# Minibinder mutations against a metallophosphoesterase family protein

The target is a metallophosphoesterase family protein from a Planctomycetota bacterium.

Target sequence: MAESEHPQTVPVPKWVISDTHFGHANILEYCPWRRTWAGSVADHDAALIAAWCERVKPNDWVLHLGDFALGTKDALLAARRSVPGRILLVRGNHDRSKTAMREAGIELVCSAVRILDGDRYWFGRHNPAAFSPREAARGVRLLHGHCHGNGLPVDIHPAVRAQAFDCSLDALRSIGPVPWESVSGGSAVTEV

Starting binder: MSASDDEERERQRAQFEYIARAFARVMRRLRRQQPQTPEERAAREQLFELYRRFLRRMRRFFRQ

This is the structural model for those sequences.
């Protein structure tokens, strides 16, 4: 079955984030922008939790484009319990199975998502290499994680490259979730 | 409703204290370091604003 490759239609989220990497001992070695505001993983995680708690209300949907927490199951459970809202997770390379993530309290876990608002579509996948040219042709943006603001692989299809939008906090330059409007890009044409 | 509410309030208290300790460490570190780039300055400004908002939330919580 190829159903894991087909995007699941999901609610329009209020908030977006990706690649939080809660509990990841080496995250600061890989993400230099995070080192500009965090001196340790403990400080990194606490700042993200604080921002998430400040912004997200209990009934808000948060779209997370993958790699929520790394490390032990206990680290995953602790991270989930520390942040409010309803989480829609697009599974990343380091996320556990859909069943395990749902058991940890993630409300919706998908391989790929399609977001419909009015007559506009957005697609979400963790790894931007997984997007198709058809998704690029239809979507306002192709929302993804994985790249941590370091750019796309050179062999990505040009149509995907043109529409890809990195939602990692590294690319967004945001300590914590951002409003949907910050990533959705709704402007049709630049007019003057 | 009282025992479950007390557990939730205690959980929230512990989280505020955990985050407050982390901000104390972060702010001490940032005072000793000058930003080297516009990106560092912008990230520090995000932290300062987050800290101010966190303090307001913490004050409201502990006034109860």
């Amino acid at each position: 079955m190829a159903e894991s490759e087909h995007p699941q239609t999901v609610p329009v989220p209020k908030w977006v984030i990706s690649d939080t990497h809660f509990g990841h001992a080496n995250i600061l070695e890989y993400c230099p922008w995070r080192r500009t505001w965090a001196g340790s993983v403990a400080d990194h995680d606490a700042a993200l939790i604080a921002a998430w708690c400040e912004r997200v209300k209990p009934n808000d949907w948060v779209l997370h484009l993958g790699d929520f927490a790394l490390g032990t199951k206990d680290a995953l459970l602790a991270a989930r319990r520390s942040v409010p809202g309803r989480i829609l997770l697009v599974r990343g390379n380091h996320d556990r199975s859909k069943t395990a993530m749902r058991e940890a309290g993630i409300e919706l876990v998908c391989s790929a998502v399609r977001i419909l608002d009015g007559d506009r579509y957005w697609f979400g996948r963790h790894n931007p290499a997984a997007f198709s040219p058809r998704e690029a042709a239809r979507g306002v943006r192709l929302l993804h994680g994985h790249c941590h603001g370091n750019g796309l692989p050179v062999d990505i299809h040009p149509a995907v490259r043109a529409q890809a939008f990195d939602c990692s906090l590294d690319a967004l330059r945001s300590i914590g979730p951002v409003p949907w409007e910050s990533v959705s890009g709704g402007s049709a044409v630049t007019e003057v | 409703m009282s025992a479950s509410d007390d557990e939730e309030r205690e959980r929230q208290r512990a989280q505020f204290e955990y985050i407050a300790r982390a901000f104390a460490r972060v702010m001490r570190r940032l005072r000793r370091q000058q930003p080297q780039t516009p990106e560092e300055r912008a990230a520090r400004e995000q932290l300062f604003e987050l800290y101010r908002r966190f303090l307001r939330r913490m004050r409201r919580f502990f006034r109860q």

All structures and binding outcomes here are computed predictions, not measurements.

## E40V and L47T

Compared with the reference (the best design so far, here the starting binder), the E40V/L47T mutant shows a loss of predicted affinity. Both mutations lie in binder helix 2. E40 rests against target T36, while V40 finds no lasting partner. L47 lies against target W37 and I175, but the smaller, more polar T47 only grazes I175. Reduced cover of this hydrophobic patch may contribute, though the mutations are not tested separately.

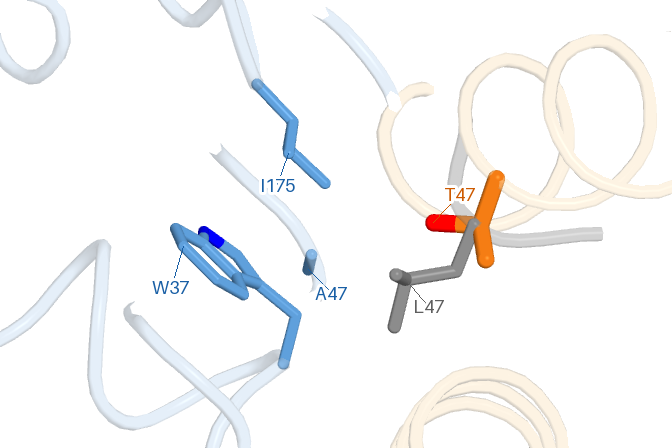
L47T beside target W37, A47 and I175, with the old side chain gray, the new one orange and target residues blue. Dashes in these pictures mark polar contacts in a single prediction; the discussion ignores those that don't recur across predictions.

## E40F and R57Q

The E40F/R57Q mutant is predicted to bind far more loosely than the reference. In helix 2, an aromatic ring replaces the glutamate beside target T36, and a neutral amide replaces the arginine that touches target C53 and forms a salt bridge with E54. The mutant has no reliable modelled placement, so its contacts cannot explain the loss.

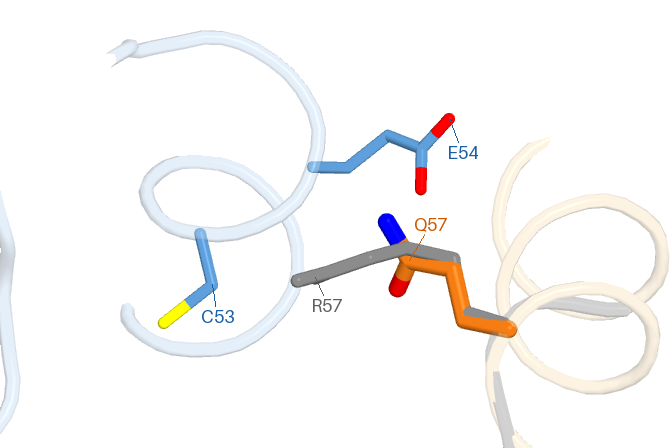
R57Q near target C53 and E54, with the mutant laid onto the reference pose.

## R57K

The R57K mutant's predicted grip is about the same as before. Lysine keeps the positive charge but trades arginine's packing and salt bridge to target E54 for a hydrogen bond to the backbone of target C53. That particular salt bridge therefore seems replaceable, perhaps because binder R53 also pairs with E54. R57 stays.

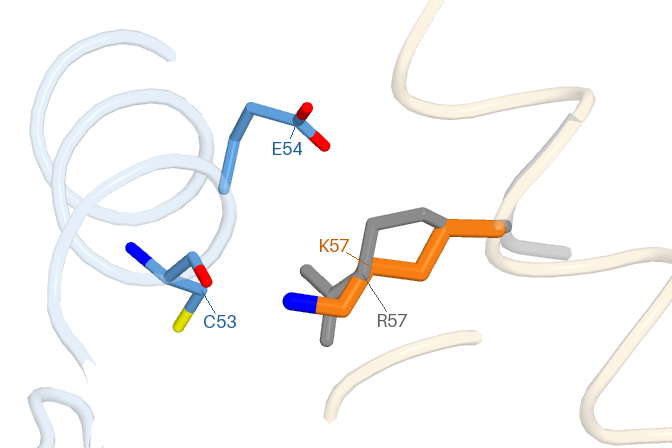
R57K beside target C53 and E54.

## E39R and A43Y

Relative to the reference, the binder carrying E39R and A43Y shows a large drop in predicted affinity. In reference helix 2, E39 forms a salt bridge with target R173 and A43 sits against target W37. The mutant cannot be placed with confidence. Charge repulsion at 39 and crowding at 43 are both plausible, but neither is established.

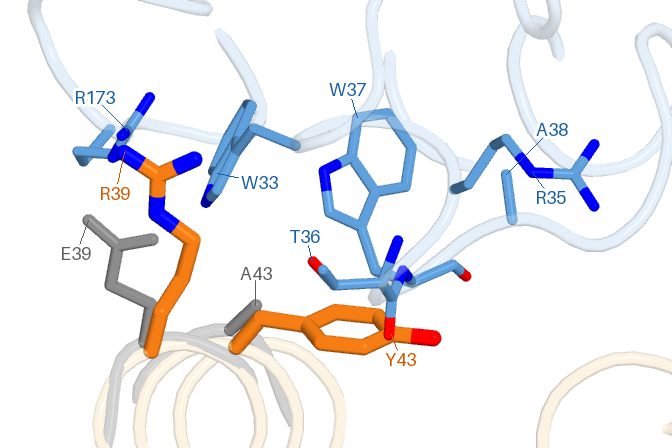
A43Y and E39R near target W33, T36, W37 and R173, with the mutant laid onto the reference pose.

## A43L

The A43L mutant is expected to be a much looser binder than the reference. Leucine keeps alanine's contact with target W37 and also reaches I175. However, binder E40 leaves target T36, and binder R29 moves its backbone hydrogen bond from target W37 to R35. The larger side chain probably disturbs a close fit, at a cost that the added hydrophobic contact does not repay.

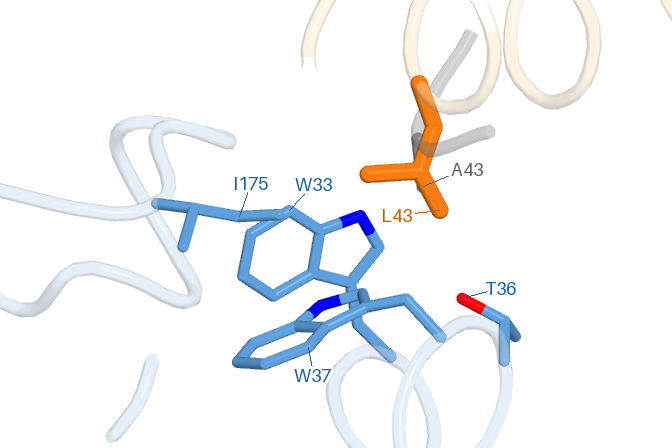
A43L among target W33, T36, W37 and I175.

## I19K

With I19K, the modelled grip is far looser than before. This helix 1 isoleucine rests on target A50, whereas lysine lies against target C53. Binder Q15 loses its hydrogen bond to the backbone of target S82, Y18 leaves target A46, and R57 no longer touches C53. A long, charged side chain seems poorly suited to this largely nonpolar surface.

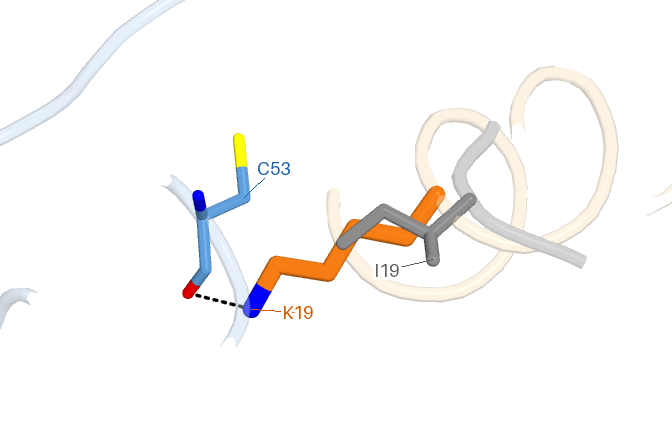
I19K beside target C53, with the old binder laid onto the new pose.

## Q46E

Against the reference, the binder carrying Q46E shows a large loss of predicted affinity. Q46, in helix 2, lies against target I175 and hydrogen bonds to the backbone of both R173 and I175. Glutamate keeps the I175 interactions and gains a salt bridge with target R55, but loses the bond to R173. A carboxylate cannot donate a hydrogen bond as an amide can, and may be costly to bury against this loop.

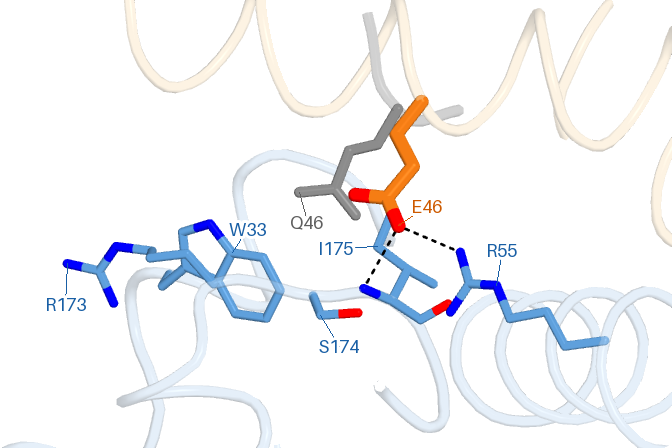
Q46E among target W33, R55, R173, S174 and I175.

## R29F

The R29F mutant is predicted to be on par with the reference. In helix 1, R29 touches target A38 and G39 and hydrogen bonds to the backbone of W37. Phenylalanine loses that bond but lies against all of these residues. Binder Y18 moves from target A46 to I49 and S82, while Q15 and I19 lose their contacts. The gains and losses appear to balance, and the reference is unchanged.

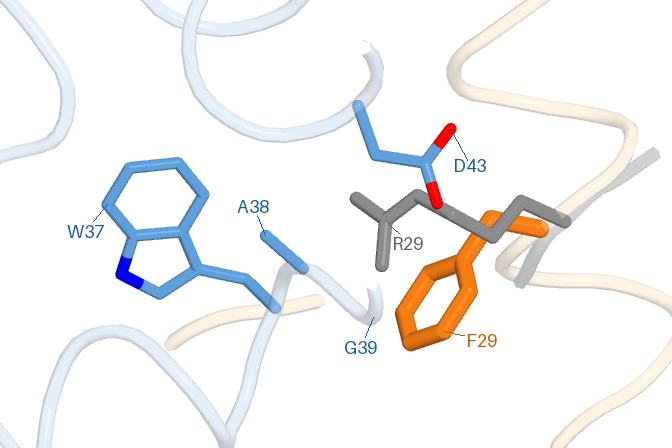
R29F near target W37, A38, G39 and D43, with the old binder laid onto the new pose.

## Y18H

The Y18H mutant's predicted grip is tighter than before. Tyrosine in helix 1 rests on target A46, whereas the smaller histidine sits against target S82 and hydrogen bonds to its backbone, a role binder Q15 gives up. The binder shifts: I19 moves from target A50 to C53, A22 settles onto A50, and R25 reaches target A42, although V26 leaves target D43. The compact polar ring may let the helix seat better. This mutant becomes the reference.

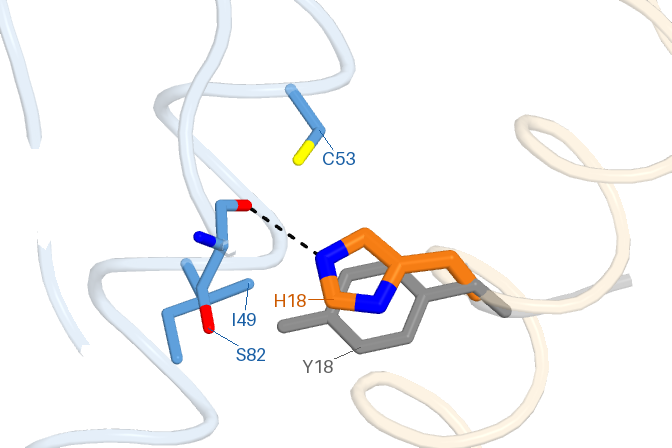
Y18H near target I49, C53 and S82, with the old binder laid onto the new pose.

## F23H and F54V

Compared with the new reference, the F23H/F54V mutant shows a steep fall in predicted affinity. F23, in helix 1, covers target A50, but H23 makes no stable contact. In helix 2, F54 only brushes target E54, while V54 meets A50. The binder moves, and H18 loses its hold on target S82. Removing both phenylalanines may weaken the nonpolar packing that positions the helices, though their shares are unknown.

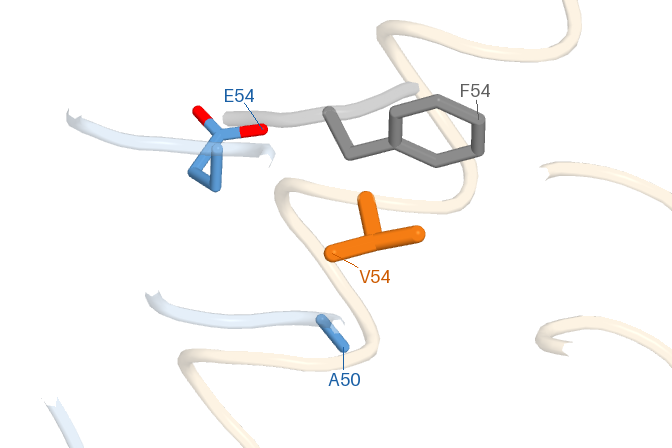
F54V near target A50 and E54.

## L55V

The L55V mutant is expected to bind about as well as the reference. Neither side chain at this helix 2 position has a lasting target contact, which fits the neutral result. Binder R53 comes near the like-charged target R55 without an evident penalty. L55 stays.

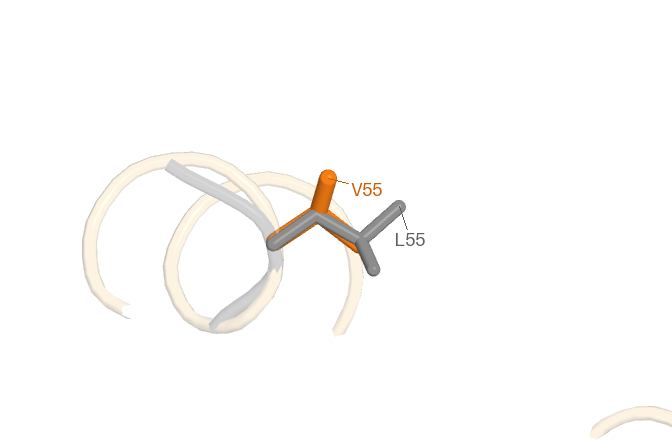
L55V, with no target residue close enough to be drawn.

## A22P and Q46N

With A22P and Q46N, the predicted grip is much looser than before. A22 rests on target A50, and proline there could distort helix 1. Asparagine keeps the amide of Q46 but may be too short to reach the backbone of target R173 and I175. The modelled arrangement is too uncertain to support either explanation over the other.

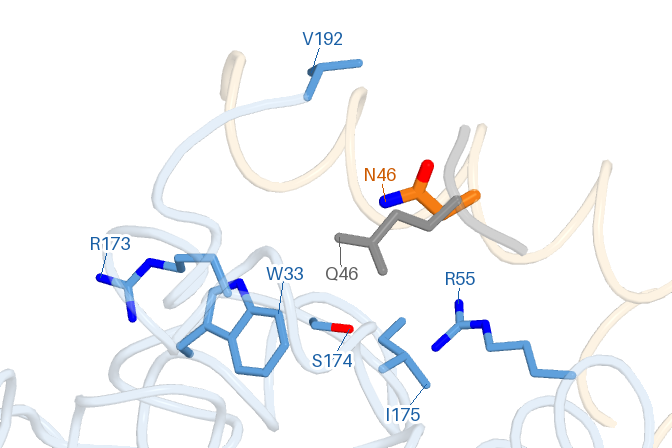
Q46N near target W33, R55, R173, S174 and I175.

## I19T and R29F

Relative to the reference, the binder carrying I19T and R29F shows a gain in predicted affinity. Threonine, small and uncharged, keeps isoleucine's contact with target C53. In this reference, R29 bonds to the backbone of target W37, touches A38 and forms a salt bridge with D43. F29 gives up the polar interactions and spreads across W37, A38, G39 and D43. Binder A22 also reaches target I49, Q33 hydrogen bonds to the backbone of target T36, and F54 settles against target E54.

R29F alone is neutral before Y18H, and I19T is never tested alone, so the credit cannot be divided. Both mutations carry forward into the new reference.

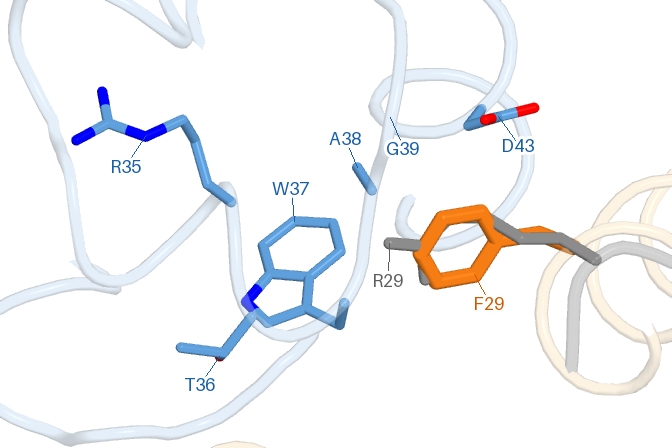
R29F against target R35, T36, W37, A38, G39 and D43.

## E40M and A43I

The E40M/A43I mutant is predicted to bind more loosely than the reference. Methionine keeps glutamate's contact with target T36. Isoleucine at 43 stays on target W37 but trades T36 for W33 and I175, while binder Q46 loses its packing against I175. As with A43L, extra bulk may disturb neighboring contacts, though E40M could also contribute.

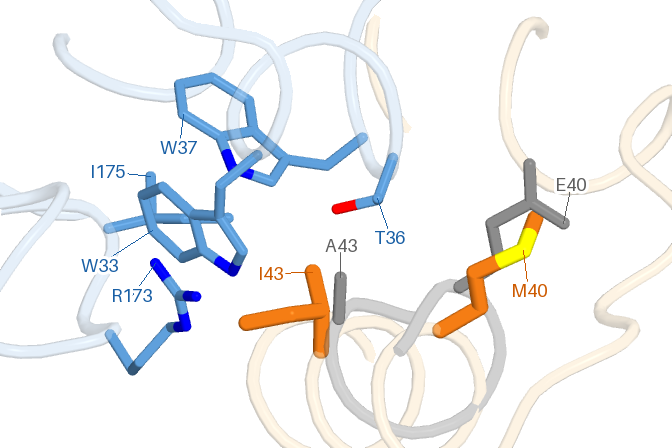
A43I and E40M among target W33, T36, W37, R173 and I175.

## Q36K and A42E

The Q36K/A42E mutant's modelled grip is about the same as before. Binder position 36, in the loop between the helices, and position 42, in helix 2, have no persistent target contact with either old or new side chains. Binder E39 loses its salt bridge to target R173, suggesting that this pairing is not essential. Neither mutation is kept.

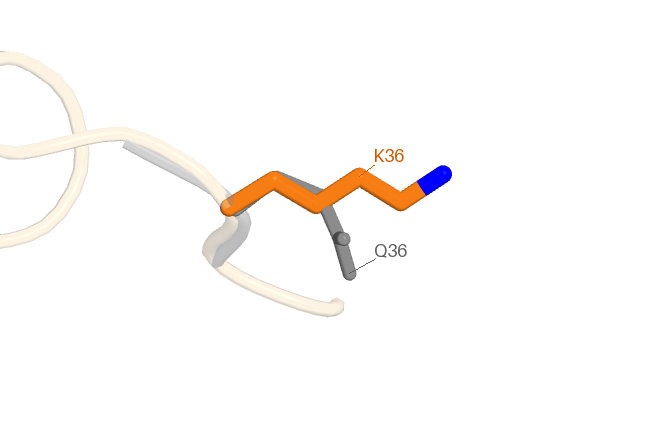
Q36K, with no target residue close enough to be drawn.

## Final design

The best design carries Y18H, I19T and R29F. It is predicted to bind more tightly than the starting binder, with a confidently modelled interface.

Final sequence: MSASDDEERERQRAQFEHTARAFARVMRFLRRQQPQTPEERAAREQLFELYRRFLRRMRRFFRQ

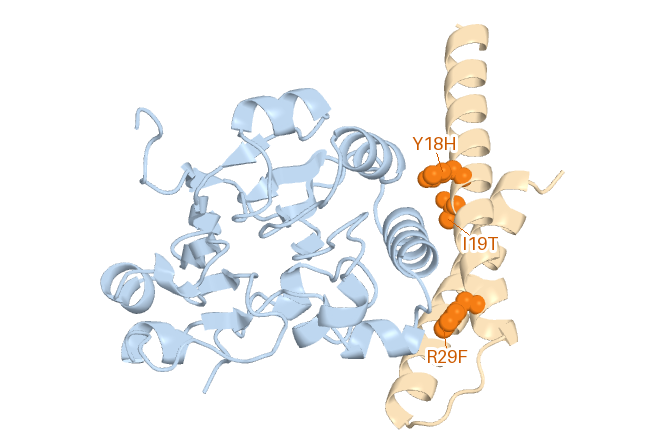
The final complex, with the target pale blue, the binder pale orange and side chains that differ from the start as orange spheres.

## What the predictions favor

In binder helix 1, the predictions favor histidine at 18, bonded to the backbone of target S82, and an uncharged residue such as threonine at 19, beside target C53. Nonpolar A22, F23 and V26 cover the target helix around A46 to A50, and R25 pairs with target D43. Position 29 accepts arginine or phenylalanine over target W37 to G39, with phenylalanine in the best design.

In helix 2, they favor alanine at 43 against target W37 and glutamine at 46 for the backbone of target R173 and I175. Binder L47 covers target I175, L50 lies against target A51, and R53 and R57 pair with target E54, although lysine also serves at 57. Binder positions 36, 42 and 55 tolerate the mutations tried.

The clearest things to avoid are added bulk at 43, lysine at 19 and glutamate at 46. Proline at 22 and the loss of large nonpolar side chains at 23, 47 or 54 also look unfavorable, but only on the evidence of double mutants. An added contact or salt bridge does not by itself improve predicted binding, and fit with the neighboring residues appears to matter more.